# Minibinder mutations against a DUF5655 domain-containing protein

The target is a DUF5655 domain-containing protein from unclassified Acidobacteriota.

Target sequence: MEIGIVRNRLTRAIAGARERTQQRRERTVTAGRAYEQFLEVVATPLARQIASSLKAEGYSFTVFTPGGGLRLANDRGRDDFIEFALDAASEPAQVVCRVSHTHGSRTLSDERPVKPHTPPDALTEEDVLAFLLDALEPWIER

Starting binder sequence: DLDRLLRSLPRAYRAALKSPGADDGSKQFLRRLFSAFLKSVRDNGGDSERIRRKARFFTLLFSAALRRHRRRQ

The predicted pose of the binder on its target:
Amino acid sequence: MEIGIVRNRLTRAIAGARERTQQRRERTVTAGRAYEQFLEVVATPLARQIASSLKAEGYSFTVFTPGGGLRLANDRGRDDFIEFALDAASEPAQVVCRVSHTHGSRTLSDERPVKPHTPPDALTEEDVLAFLLDALEPWIER
Amino acid sequence: DLDRLLRSLPRAYRAALKSPGADDGSKQFLRRLFSAFLKSVRDNGGDSERIRRKARFFTLLFSAALRRHRRRQ
């Protein structure tokens, strides 16, 4: 067996792995930028409009933007919240929400995409509104 | 009462869009609310109780948004 052939195959394999890692990092950065714009332009203004409209009906929700994130919390419940996050590990990257609400002594929570298999730059205001209508319903009926 | 709610919402929605002096942002928000409600009804087709709950929730948000829309005039 020629040692030069083995060394050349290993060199190409390492170079290929480094290239795939770099491409993944670049896609993660691009998705992060699109997510920040989605939060600023689409999700946060919509969440504030919904919270303001619900406040007029006697439902108090607080919109938090910690560190450029977005969280909508029900002031009545101790663990009732909807928190947006980027799932950059999925392909394509997608926006997910952690939805938590307390029923009696138990807290029920899940995490689901705003719209499956949809990157931040393809989400519309209508998509986010439809998701929030579903997520907020249990809090309104309590 | 669900049939009454569902019959009245399209009329109230169209009336709000025709309001003179309403800004484009308020009209767009009402349009988005109505589209999201229709999507929610479609996604829960065949489950009348879930549709009824969604209709009550949508009616709450729509009424609040319509009151804000009218105040901006």
């Amino acid at each position: 067996m020629e040692i030069g052939i083995v060394r050349n195959r290993l060199t190409r394999a390492i170079a290929g792995a480094r290239e795939r890692t770099q491409q993944r990092r670049e896609r993660t950065v691009t998705a992060g930028r699109a997510y920040e714009q989605f939060l600023e332009v689409v999700a946060t203004p919509l969440a504030r409009q919904i919270a303001s409209s619900l406040k007029a009906e006697g439902y108090s929700f607080t919109v938090f933007t910690p560190g450029g994130g977005l969280r909508l919390a029900n002031d009545r419940g101790r663990d009732d919240f909807i928190e947006f996050a980027l799932d950059a590990a999925s392909e394509p990257a997608q926006v997910v929400c952690r939805v938590s609400h307390t029923h009696g002594s138990r807290t029920l929570s899940d995490e689901r995409p705003v719209k499956p298999h949809t990157p931040p730059d393809a989400l519309t205001e209508e998509d986010v509104l439809a998701f929030l209508l579903d997520a907020l319903e249990p809090w309104i009926e309590r | 009462d669900l049939d009454r709610l569902l019959r009245s919402l399209p009329r109230a929605y169209r009336a709000a869009l025709k309001s003179p002096g309403a800004d484009d942002g308020s009209k767009q928000f009402l349009r988005r609310l109505f589209s999201a409600f229709l999507k929610s009804v479609r996604d829960n087709g065949g489950d009348s109780e879930r549709i009824r709950r969604k209709a009550r929730f949508f009616t709450l948000l729509f009424s609040a948004a319509l009151r804000r829309h009218r105040r901006r005039q």

Every structure here is a computed model, so each effect on binding is a prediction and not a measurement.

## A15R+A64G

The first variant carries A15R+A64G, and the predicted outcome is better binding than the starting design. The start has no reliable placement on the target, whereas this variant settles into one. In the binder's third helix, the backbone of G64 hydrogen-bonds to target E57, while R15, in the first helix, makes no lasting contact. Losing a methyl group at position 64 may let the helix sit closer, but the mutations arrive together, so neither can take the credit. Both carry forward in what is now the current lead.

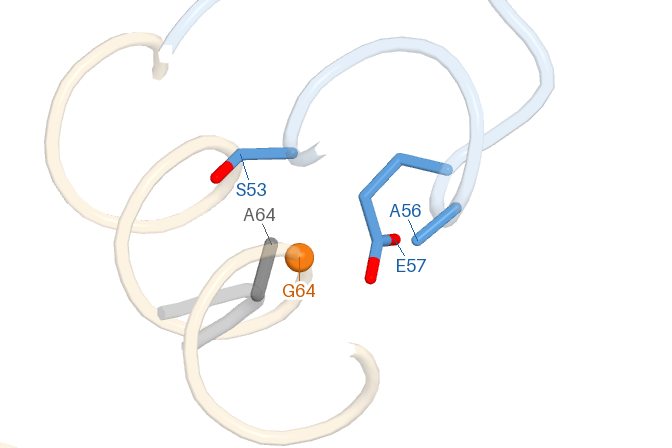
A64G near target S53, A56 and E57, with the old side chain in gray, the new one in orange and target residues in blue. Dashes in these pictures mark polar contacts in a single prediction; the text goes by what most predictions agree on, which may be fewer bonds.

## R53I+F57Y

The R53I+F57Y variant is predicted to be a far weaker binder than the current lead. Both positions lie in the third helix. In the lead, binder R53 only grazes target E137 and E141, while binder F57 rests against target L133, L136, E137 and I140. The variant has no dependable pose. A tyrosine hydroxyl may be hard to accommodate on this largely nonpolar patch, and isoleucine removes a positive charge near two glutamates. Either could be responsible, and both are dropped.

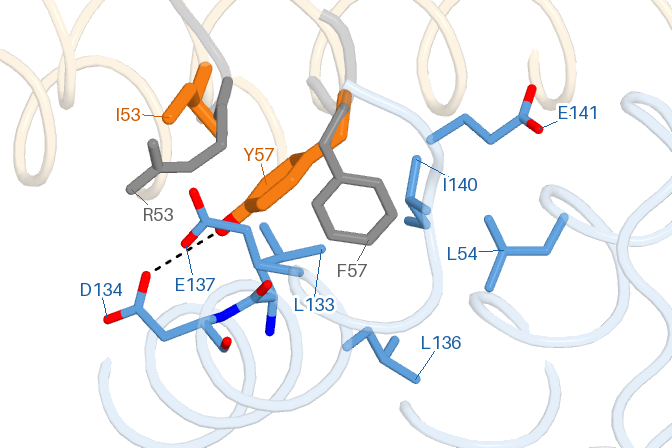
R53I+F57Y near target L133, L136, E137, I140 and E141.

## G64W

With G64W, the binder is expected to be much weaker than the current lead. Glycine has no side chain, and its backbone comes near enough to hydrogen-bond to target E57. With tryptophan there, the model finds no convincing placement. The likely reason is that the large indole ring has no room where the two proteins meet so closely. G64 stays.

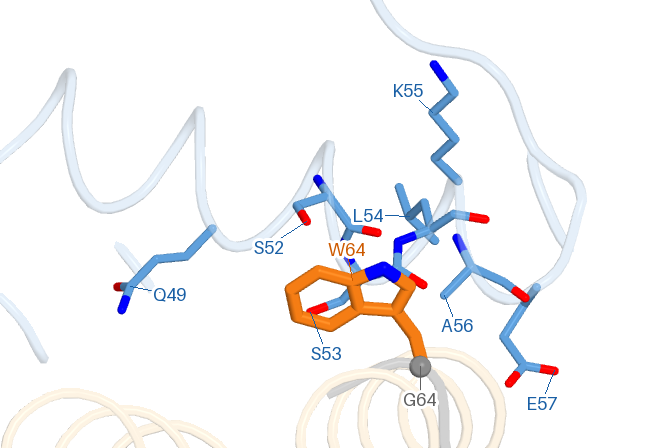
G64W laid onto the earlier design's pose, near target S52, S53, A56 and E57.

## L33F

Predicted binding after L33F is sharply reduced. L33, in the binder's second helix, packs against target L133, and the phenylalanine variant loses its well-defined pose. Both side chains are hydrophobic, so shape is the more plausible problem: a broad, rigid ring may not fit the space that suits a branched leucine. The lead keeps L33.

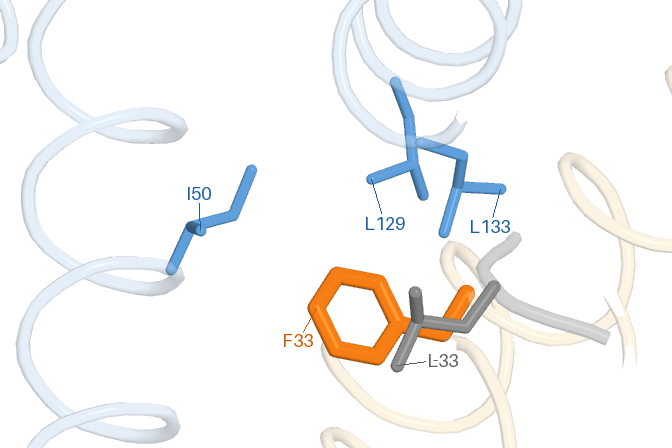
L33F near target I50, L129 and L133.

## L61K

I'd call L61K a heavy loss for predicted binding. Binder L61, in the third helix, makes a nonpolar contact with target L54, and with lysine the binder can no longer be placed reliably. Burying a charged amino group costs it its surrounding water, and a leucine neighbor offers nothing in return, which probably explains the result. L61 is retained.

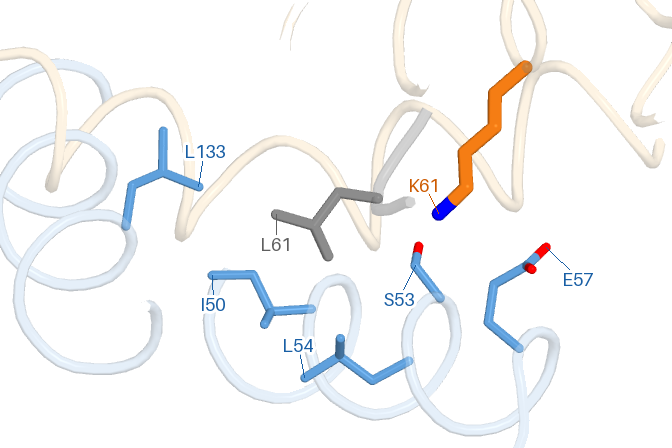
L61K laid onto the earlier design's pose, near target I50, L54 and L133.

## R67H

The next mutation is R67H, and the predicted outcome is essentially no change. In the third helix, R67 forms a salt bridge with target E57, hydrogen-bonds to the backbone of target A56 and packs against that alanine. Histidine keeps only the packing, while binder R53 picks up a contact with target E141. Either that contact compensates or the arginine's polar bonds add little net benefit, as is common near solvent. The lead keeps R67.

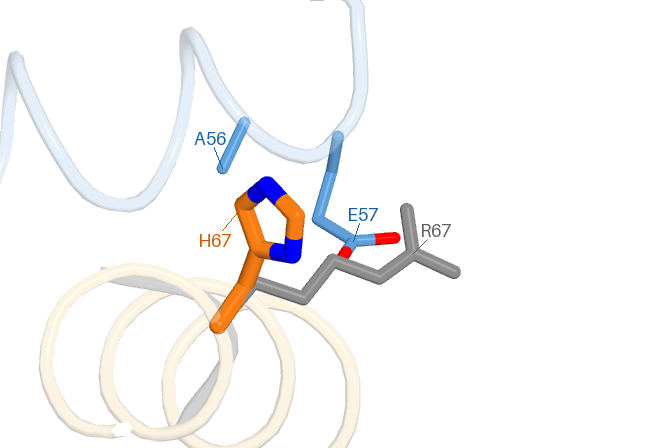
R67H near target A56 and E57.

## A65V

The A65V variant is modeled as a stronger binder than the current lead. Alanine and valine both just brush target S53, so the direct contact explains little. The visible difference lies one turn along the third helix, where binder R68 gains a hydrogen bond to that same serine. Valine may adjust how the helix sits and thereby help its neighbor. A65V joins the lead.

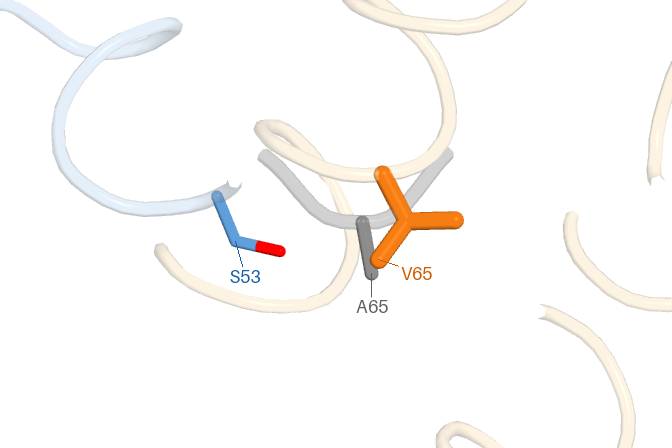
A65V near target S53.

## R32L

With R32L, predicted binding is stronger than in the current lead. R32, in the second helix, packs against target E125 and forms a salt bridge with it. Leucine gives up the bridge but lies against both E125 and E126 of the target. Binder Q28 now hydrogen-bonds to E125, although binder L33 loses its contact with target L133.

Glutamate has a nonpolar stem as well as a charged tip. Leucine plausibly covers the stems and leaves the tip of E125 free for another partner. R32L is carried forward.

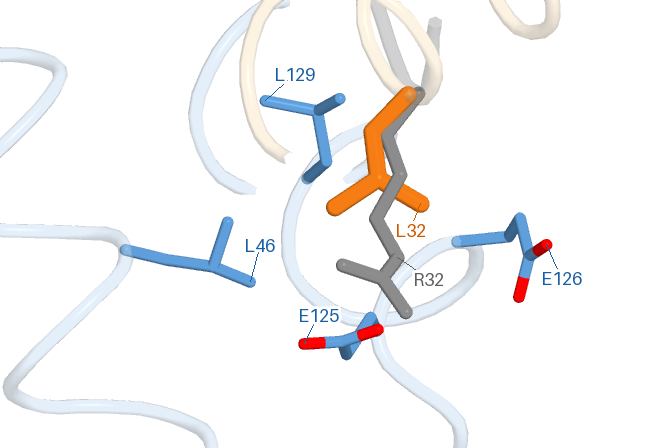
R32L near target L46, E125, E126 and L129.

## L32W

Binding after L32W is predicted to be about the same. Tryptophan keeps the contact with target E125 and reaches target L46 in place of E126, while binder Q28 loses its hydrogen bond to E125. The gain and losses may roughly cancel. This position evidently has room for a large ring but gets no net benefit from it, so L32 stays.

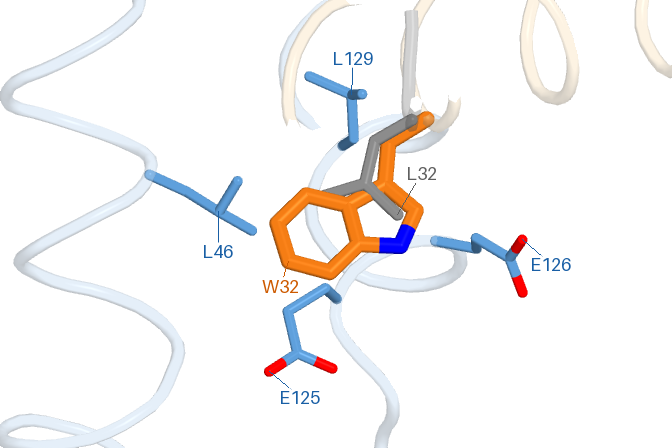
L32W near target L46, E125, E126 and L129.

## F29L

I'd count F29L as a loss for predicted binding. The ring of F29, in the second helix, spans target L46, Q49 and I50, whereas leucine reaches only Q49. Binder L33 regains its contact with target L133, but binder Q28 loses its bond to target E125. The smaller side chain seems to leave two hydrophobic target residues poorly covered, and the lead keeps F29.

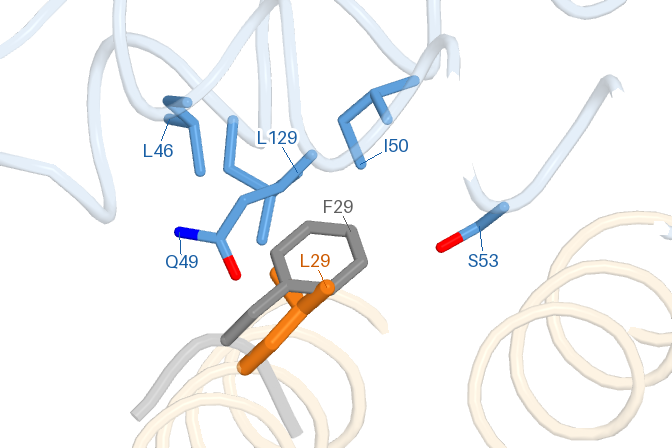
F29L near target L46, Q49 and I50.

## S26H

The binder next receives S26H, and the predicted outcome is a decline. S26, in the second helix, makes only glancing contact with target Q49, and histidine holds no steady contact at all. The hydrogen bond from binder Q28 to target E125 also disappears. The bulkier residue may disturb this end of the helix, but L32W lost the same bond at no net cost, so the contacts leave the decline partly unexplained. S26 is kept.

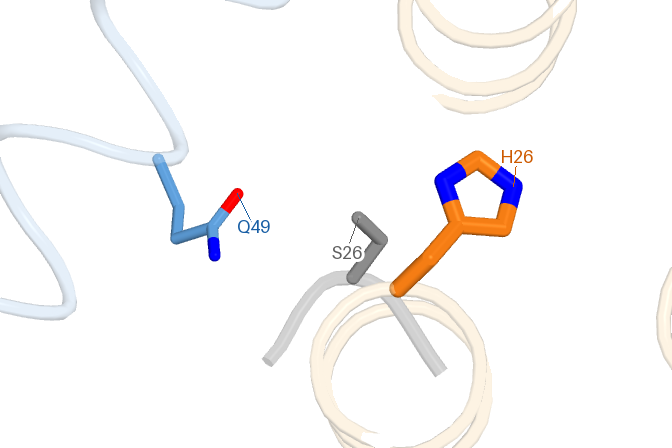
S26H near target Q49.

## Q28H

The Q28H variant is expected to bind more strongly than the current lead. Glutamine at this second-helix position hydrogen-bonds to target E125. Histidine preserves that bond and also packs against the glutamate. Its ring offers both a hydrogen-bond donor and a flat face, so the gain probably comes from adding contact without giving up the polar interaction. Q28H enters the lead.

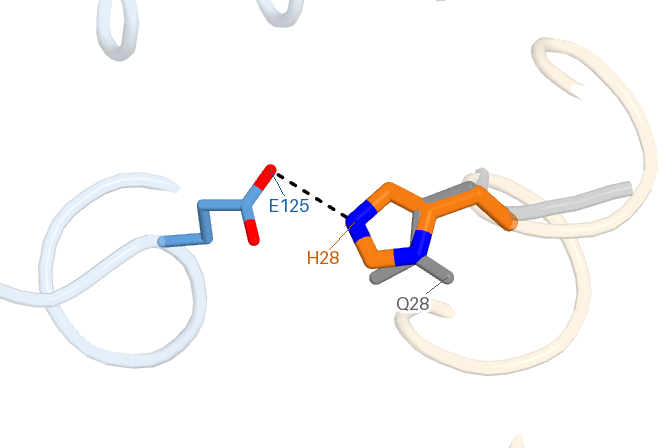
Q28H near target E125.

## V65N

With V65N, the binder comes out weaker than the current lead in the prediction. Valine lightly touches target S53, and asparagine lightly touches target Q49 as well, without forming a hydrogen bond to either. Meanwhile, binder R68 loses a hydrogen bond to target S52. Together with A65V, this suggests that position 65 matters through its influence on R68, and that a compact nonpolar residue serves best. V65 stays.

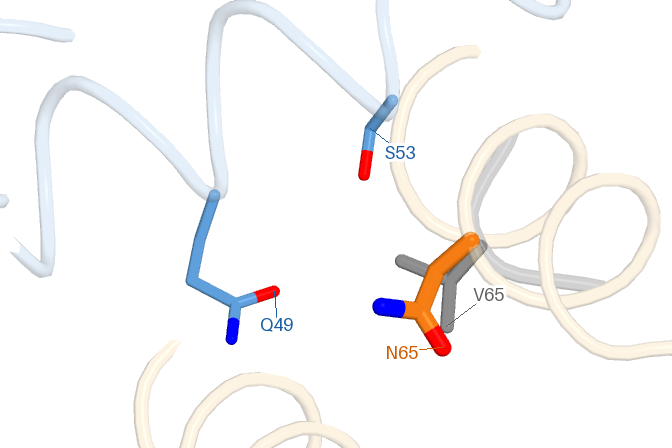
V65N near target Q49 and S53.

## G64F

Modeled binding after G64F is greatly reduced. Phenylalanine packs against target S53 and A56, and binder A36 gains a contact with target L129, but the backbone bond from position 64 to target E57 is gone. Nearby binder residues suffer too: S63 loses its hydrogen bond to target E57, R67 its packing on target A56, and R68 its bond to the backbone of target Q49. As with tryptophan, bulk probably prevents the third helix from lying close. G64 is retained.

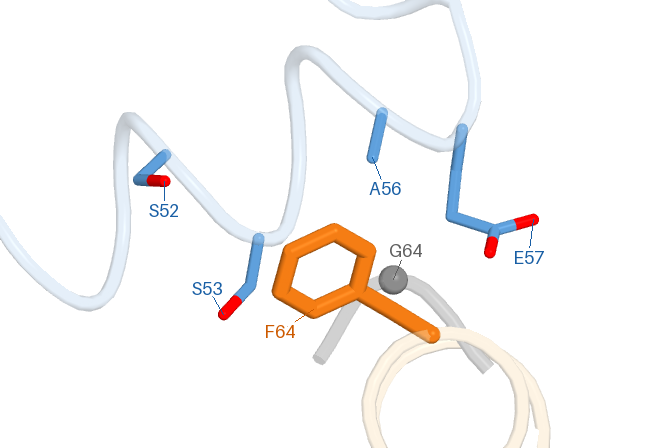
G64F near target S52, S53, A56 and E57.

## S63A

I'd call S63A neutral for predicted binding. The serine hydroxyl, in the third helix, hydrogen-bonds to target E57, which alanine merely grazes. Binder G64 also loses its backbone bond to E57, while binder R67 gains one to the backbone of target A56. The polar contacts here appear able to trade off, with no single bond indispensable. The lead keeps S63.

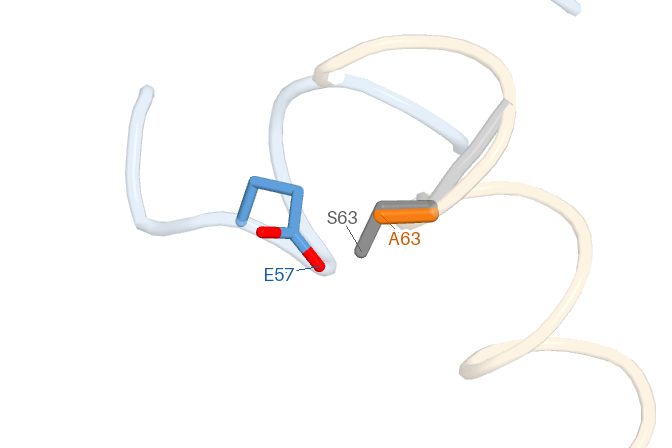
S63A near target E57.

## L60Q

Another mutation in the third helix is L60Q, and the predicted outcome is no real change. Leucine packs against target E57 and Y59. Glutamine touches both only lightly and also brushes target I140 and R142. These loop and helix-end residues offer a mix of polar and nonpolar groups, which may be why either side chain is acceptable. L60 stays.

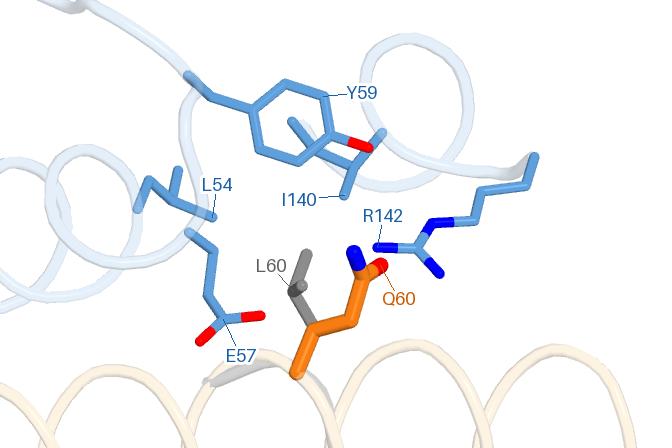
L60Q near target E57, Y59, I140 and R142.

## L9A

The L9A variant is predicted to be a stronger binder than the current lead. Position 9 lies in the first helix, and neither leucine nor alanine has a persistent contact with the target. The only contact change is the loss of the hydrogen bond from binder S63 to target E57, so the interface does not explain the gain. An effect on the binder's own helix packing is possible but untested. L9A is carried forward.

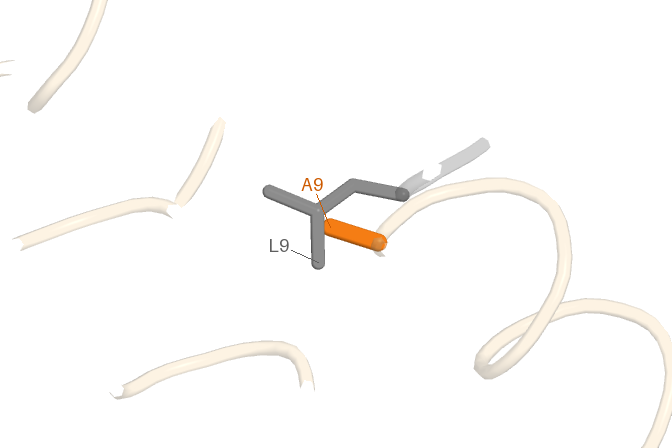
L9A, with no target residue close enough to be drawn.

## F29T

With F29T, the binder is computed to be weaker than the current lead. Like leucine before it, threonine keeps the contact with target Q49 but loses target L46 and I50. Elsewhere, binder L33 packs against target L133, and binder R53 gains packing and a salt bridge with target E141, yet these do not make up the difference. Both smaller replacements suggest that the reach of the phenyl ring matters. F29 stays.

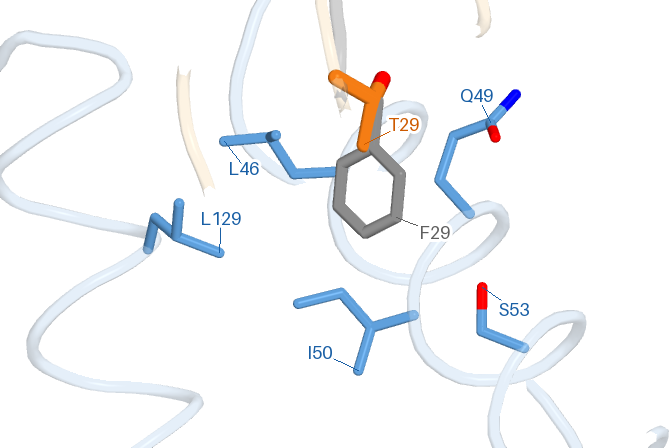
F29T near target L46, Q49 and I50.

## The final design and what the target wants

The best design carries L9A+A15R+Q28H+R32L+A64G+A65V. It has a confidently modeled interface and is predicted to bind far better than the start.

Final binder sequence: DLDRLLRSAPRAYRRALKSPGADDGSKHFLRLLFSAFLKSVRDNGGDSERIRRKARFFTLLFSGVLRRHRRRQ

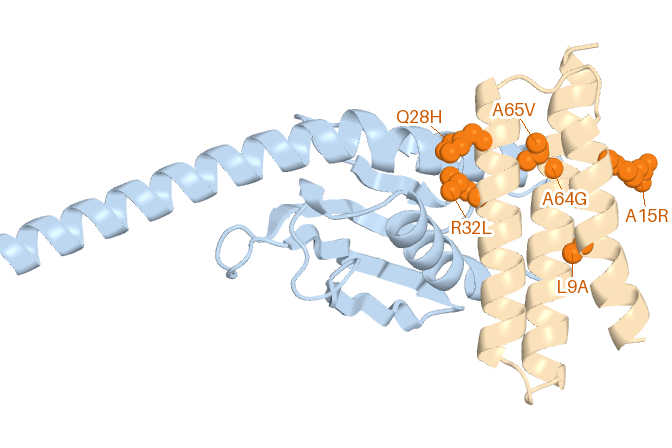
The whole final complex, with the target in pale blue, the binder in pale orange and side chains that differ from the start as orange spheres.

The predictions favor a hydrophobic center supplied by the binder's second and third helices. Binder F29 covers target L46, Q49 and I50, and binder L33 meets target L129. Binder L61 lies against target L54 and L133, binder F58 against L133, and binder F57 against L133, L136, E137 and I140. The models prefer a large aromatic ring at 29 and leucine at 33 and 61. F57 is sensible to keep, although it was only changed alongside another residue.

Around target E125 and E126, the predictions favor a hydrophobic side chain at binder position 32 and a histidine at 28 that both bonds and packs. Along the target's stretch from Q49 to E57, they favor glycine at binder position 64 and valine at 65, with binder R68 hydrogen-bonding to target Q49, S52 and S53. Binder K54 forms salt bridges with target D134 and E137, though neither K54 nor R68 was varied. Binder positions 60, 63 and 67 each tolerate the substitution tried.

The models most strongly disfavor bulk at binder position 64, a phenyl ring at 33, a lysine at 61 and the pair R53I+F57Y. They also count against shrinking F29, placing histidine at 26 or putting asparagine at 65. Overall, predicted binding to this target appears to depend more on a close, well-shaped fit than on any one of the salt bridges or hydrogen bonds that were disturbed.